# Shaping an antibody Fv against a potassium transport protein

The target is the NAD-binding component of a K+ transport system from *Desulfobacter postgatei*, possibly just one domain of it. The site spans a helix and the turn after it, the nearby N-terminus and strands, and a neighbouring loop.

Target sequence: MKQFLIVGLGNFGFHLATHLYGKGHDVMAIDKSPVLVQSIKDLVTQAVIADATDGAALKELGVKNVDTAVFCSDRKKGWTH

Starting Fv: VH: QVQLKESGPGLVAPSQSLSITCTVSGFSLTYRIVNWVRQPPGKGLEWLGMIYTDGDASYNSALKSRLSISKDNSKSQVFLKMNSLHTDDTARYYCARNDKNAMAYWGQGTTLTVSS VL: DIQMTQSPASLSASVGETVTITCRASGNINNKLAWYQQKQGKSPQLLVYYASNLADGVPSRFSGSGSGTQYSLKINSLQPEDFGSYYCQHFREPPLTFGGGTKLEIK

Numbering runs sequentially along each chain. Binder residues are marked VH or VL, and all others belong to the target. Every structure and binding outcome here is computed, not measured.

## CDR-L3 and the target's N-terminus

The first design, VL p.Pro94Met, is predicted to diminish binding. Both proline and methionine only graze Met1. Elsewhere, VL Tyr50 gains a hydrogen bond to Asp26 and VH Lys100 gains one to the Thr45 backbone, while VH Tyr31 loses touch with Thr18. These shifts don't clearly explain the result, though proline may help hold the loop's shape. The starting Fv remains the running best.

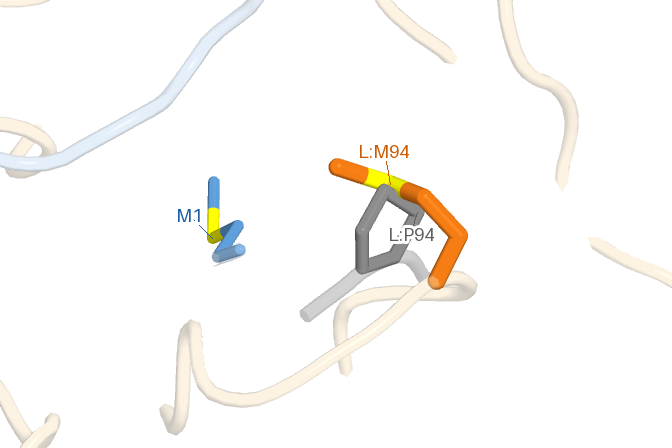
VL p.Pro94Met beside Met1, with the old side chain in gray, the new one in orange and the target in blue. Dashes in these pictures mark polar contacts in a single prediction; the text goes by what most predictions agree on, which may be fewer bonds.

## CDR-H2 at the end of the helix

VH p.Tyr52Asp/p.Thr53Ile is predicted to boost binding and becomes the running best. VH Tyr52 lies across Gly22, Lys23 and Gly24, whereas aspartate concentrates on Lys23 and forms a salt bridge with it. VH Ile53 keeps threonine's backbone hydrogen bond to Gly22 and extends its packing to His19.

VH Asp54 also gains a hydrogen bond to His19, and VH Lys100 one to the Lys41 backbone, although VH Tyr31 again slips off Thr18. Better charge pairing and added nonpolar contact are both plausible causes, and this design cannot separate them.

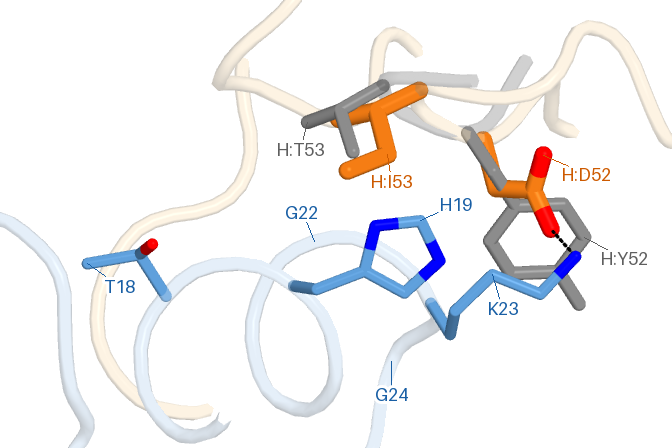
VH p.Tyr52Asp/p.Thr53Ile with Thr18, His19, Gly22, Lys23 and Gly24.

## CDR-L1 and the strands

Adding VL p.Lys32Tyr is predicted to be helpful, and the change is carried forward. Lysine offers a salt bridge to Asp26. Tyrosine rests against Met1 and Asp26 and hydrogen-bonds to Gln3 and Asp26. Nearby, VL Arg92 picks up the Met1 backbone and VH Asn101 gives up its bond to Asp26, while VH Asp54 settles against His19. A ring tipped with a hydroxyl seems to suit this mixed surface better than a flexible positive charge.

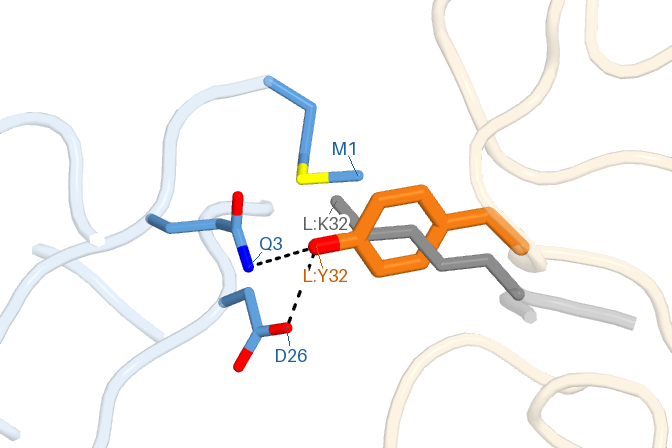
VL p.Lys32Tyr with Met1, Gln3 and Asp26.

## CDR-H1 and CDR-H3 near Tyr21 and Asp42

VH p.Arg32His is predicted to boost binding, so it joins the running best. Arginine donates a hydrogen bond to the Asp42 backbone, while histidine merely brushes Tyr21, Asp42 and Leu43. The contacts don't account for the gain. One possibility is that pinning down a long, charged side chain costs more than its bond returns.

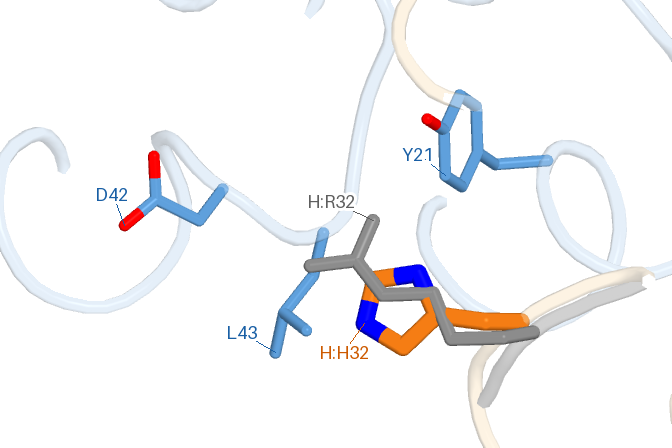
VH p.Arg32His with Tyr21, Asp42 and Leu43.

VH p.Asp99His is predicted to be harmless but brings no gain, and it is not kept. Aspartate skims Tyr21, and histidine skims Tyr21 and Asp42. Neither engages the target firmly, which may be why the charge matters so little.

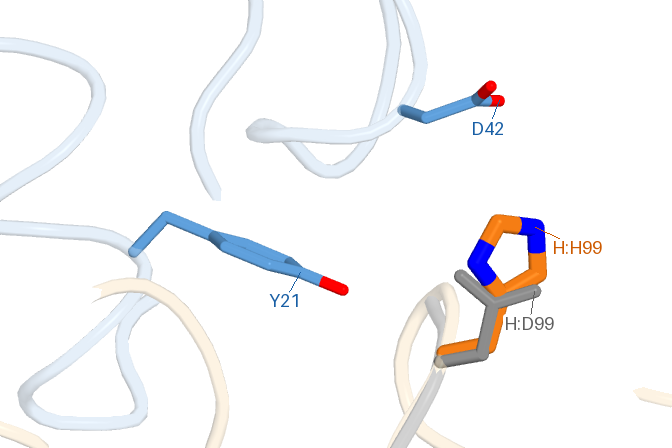
VH p.Asp99His near Tyr21 and Asp42.

## Across the helix and strand contacts

Together, VH p.Ile53Phe and VL p.Tyr32Gly are predicted to be very harmful. The complex can no longer be modelled reliably, so there are no new contacts to interpret. Glycine removes the side chain that spans Met1, Gln3 and Asp26, and phenylalanine may be too bulky against His19 and Gly22. Either or both could be responsible.

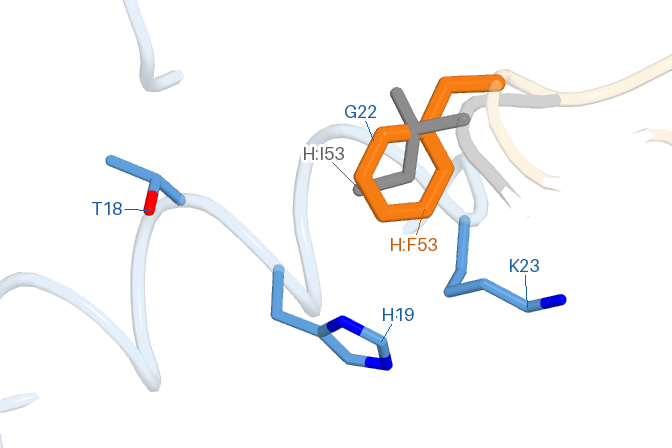
VH p.Ile53Phe with Thr18, His19, Gly22 and Lys23.

With VH p.Asp56Gln, predicted binding is essentially unchanged, and the running best keeps its aspartate. The salt bridge to Lys23 gives way to a glancing contact. VH Asp52 and VH Asp54 already pair with that lysine, so another negative charge probably adds little.

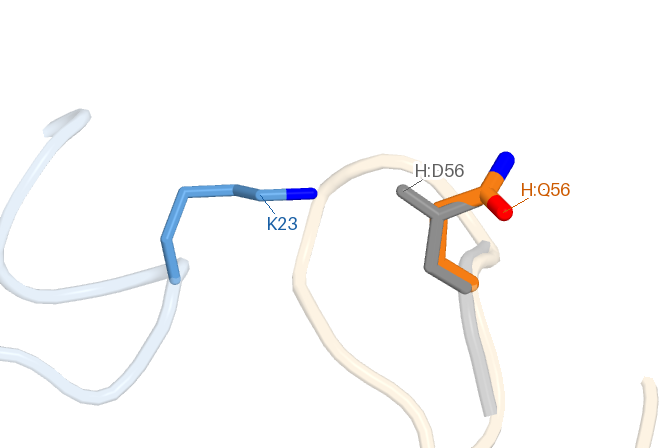
VH p.Asp56Gln beside Lys23.

VH p.Tyr31Trp/p.Asn101His is predicted to diminish binding sharply. In the running best, VH Tyr31 sits against Thr18 and Leu43, and tryptophan keeps those partners while reaching Phe14. VH Asn101 hardly meets Asp26 and Thr45, whereas histidine presses against Met1 and Thr45 and hydrogen-bonds to the latter.

The contacts look richer, so they don't explain the loss. The larger rings might strain the fit, but neither change is tested alone. The pair is dropped.

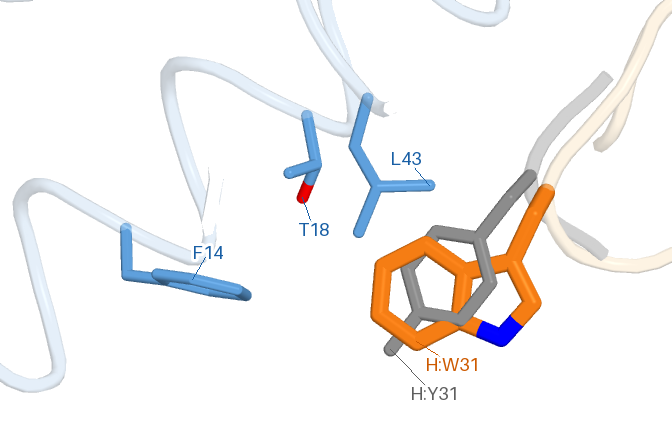
VH p.Tyr31Trp with Phe14, Thr18 and Leu43.

## The partners of Lys23 and Asp26

A large drop in binding is predicted for VH p.Asp52Val combined with VL p.Tyr32Asn, and no trustworthy binding geometry emerges. Valine cannot replace the salt bridge to Lys23, and asparagine is probably too short to cover Met1, Gln3 and Asp26. With both sides of the interface altered, the blame cannot be divided.

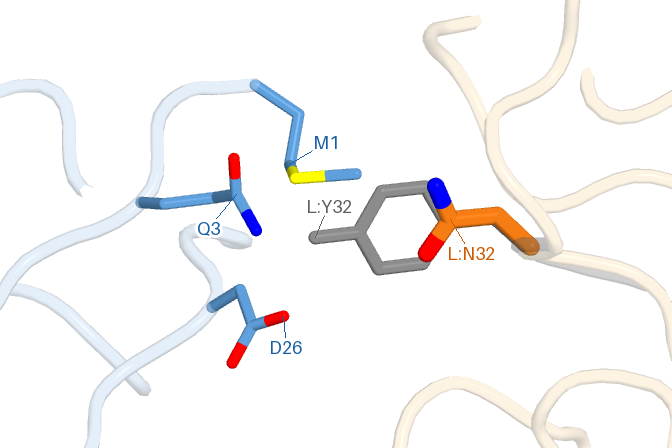
VL p.Tyr32Asn laid onto the earlier design's pose, with Met1, Gln3 and Asp26.

VH p.His32Gln/p.Asp52Tyr is also predicted to be strongly harmful. Glutamine trades histidine's light contacts for a hydrogen bond to the Asp42 backbone, like the one arginine makes in the starting Fv. Tyrosine still touches Lys23 but has no charge to pair with it. VH Asp54 also loses its hold on His19, and VH Lys100 its bond to the Val44 backbone. The result fits a preference for aspartate at VH 52, though glutamine may contribute to the loss.

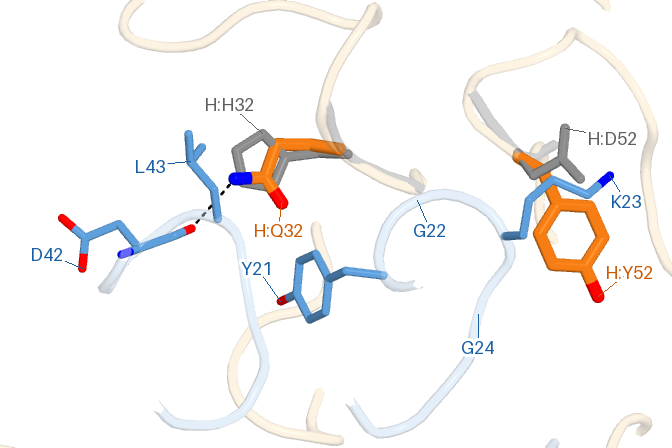
VH p.His32Gln/p.Asp52Tyr with Tyr21, Gly22, Lys23, Gly24, Asp42 and Leu43.

On its own, VL p.Tyr32Arg is predicted to diminish binding. Arginine forms a salt bridge with Asp26 and lies against Gln3, and VH Asn101 regains its bond to Asp26. However, tyrosine's contact with Met1 and its hydrogen bond to Gln3 are gone. As with lysine, an opposite charge appears to be worth less here than the ring's broader fit.

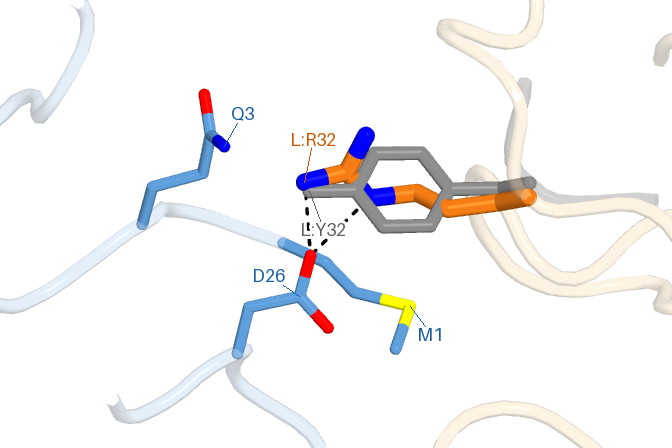
VL p.Tyr32Arg with Met1, Gln3 and Asp26.

The pairing of VH p.Ile53Phe with VL p.Tyr32His is predicted to be very harmful and leaves the Fv's placement uncertain. Histidine retains a ring but lacks the reach of tyrosine's hydroxyl toward Gln3 and Asp26. Phenylalanine may again crowd the helix where isoleucine fits, but it only ever appears alongside the loss of VL Tyr32, so its own effect is unknown.

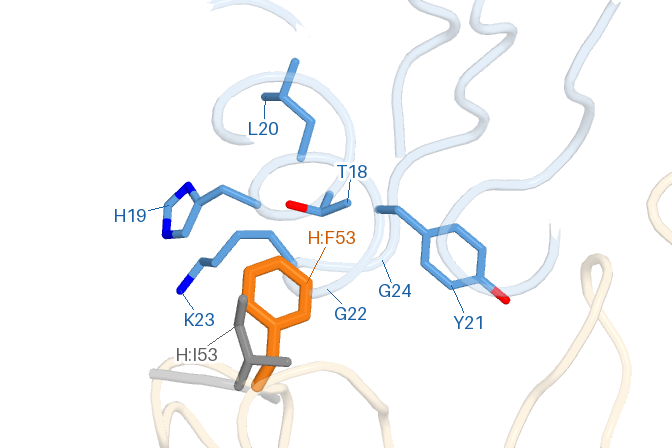
VH p.Ile53Phe laid onto the earlier design's pose, with the target stretch from Thr18 to Gly24.

VL p.Tyr32Asp is predicted to diminish binding severely. Tyrosine's packing and hydrogen bonds are replaced by a negative charge close to Asp26, and VL Arg92 loses its bond to the Met1 backbone. Repulsion on top of the lost contacts would explain why this fares worse than arginine.

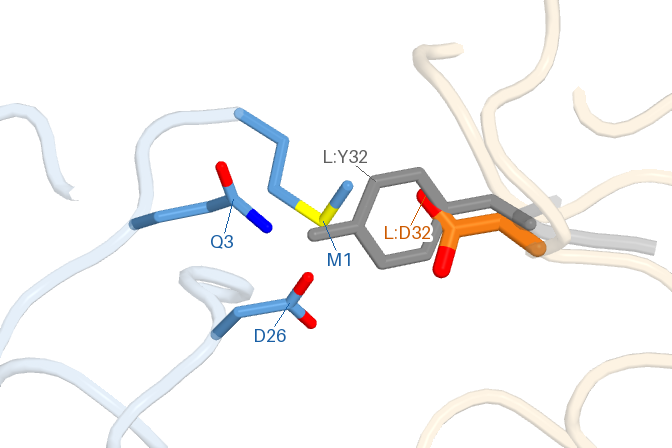
VL p.Tyr32Asp with Met1, Gln3 and Asp26.

The single change VH p.Asp52His is predicted to be highly harmful, and the model finds no dependable arrangement for the complex. Histidine is larger than aspartate and mostly neutral, so it probably forfeits the Lys23 salt bridge while also disturbing the fit.

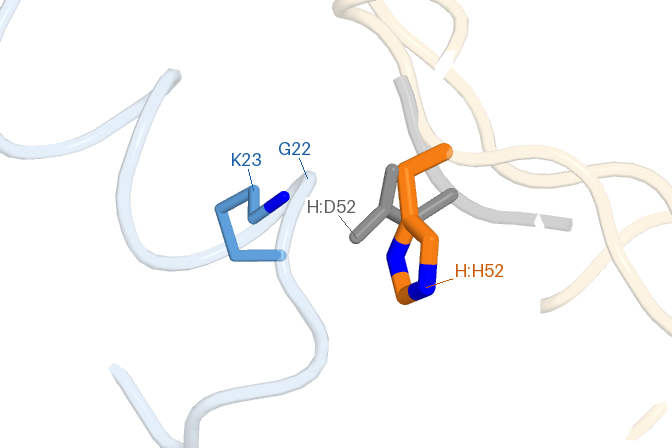
VH p.Asp52His with Gly22 and Lys23.

For VH p.Asp52Ser, the prediction is diminished binding, though less so than with histidine. Serine makes only faint contact with Gly22 and Lys23, the salt bridge disappears, and VH Asp54 no longer nestles against His19. A small polar residue seems to fit here without replacing what the charge provides.

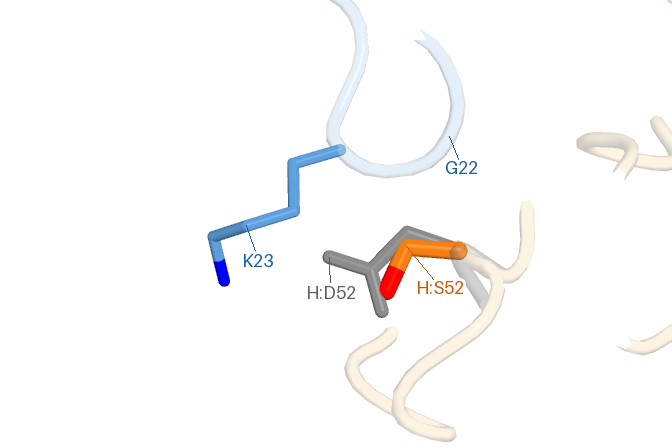
VH p.Asp52Ser with Gly22 and Lys23.

## The overall best

The best design carries VH p.Arg32His/p.Tyr52Asp/p.Thr53Ile and VL p.Lys32Tyr. It is predicted to bind far better than the starting Fv, and its interface is modelled with confidence.

Final Fv: VH: QVQLKESGPGLVAPSQSLSITCTVSGFSLTYHIVNWVRQPPGKGLEWLGMIDIDGDASYNSALKSRLSISKDNSKSQVFLKMNSLHTDDTARYYCARNDKNAMAYWGQGTTLTVSS VL: DIQMTQSPASLSASVGETVTITCRASGNINNYLAWYQQKQGKSPQLLVYYASNLADGVPSRFSGSGSGTQYSLKINSLQPEDFGSYYCQHFREPPLTFGGGTKLEIK

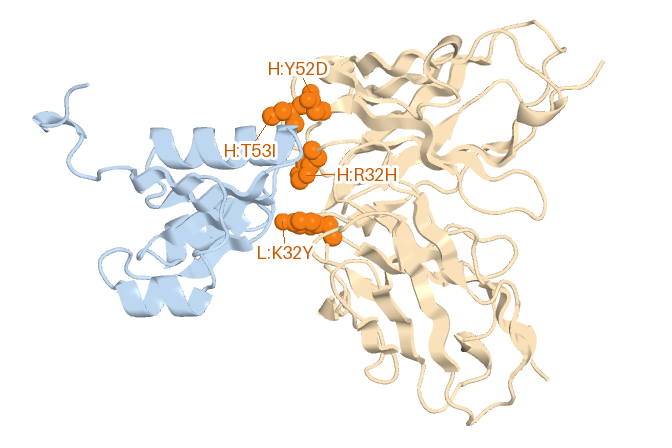
The whole final complex, with the target in pale blue, the binder in pale orange and the side chains that differ from the start as orange spheres.

## What this target wants

At the end of the helix, the predictions favor a compact, acidic CDR-H2. Aspartate at VH 52 pairs with Lys23, supported by VH Asp54, while the charge at VH 56 is dispensable. VH Ile53 fits against His19 and Gly22, although its benefit is never isolated.

On the strand side, they favor tyrosine at VL 32, where it can both pack and hydrogen-bond across Met1, Gln3 and Asp26. Histidine is preferred to arginine at VH 32, and proline to methionine at VL 94, for reasons the contacts leave open. VH Tyr31 against Thr18 and Leu43, VH Ile33 against Gly22, and VH Lys100 along the target's backbone complete the modelled interface.

The predictions argue against removing the negative charge at VH 52, placing a charged residue at VL 32 (above all an acidic one), or enlarging VH 31 and VH 101 together. An extra salt bridge or a larger ring does not by itself improve predicted binding.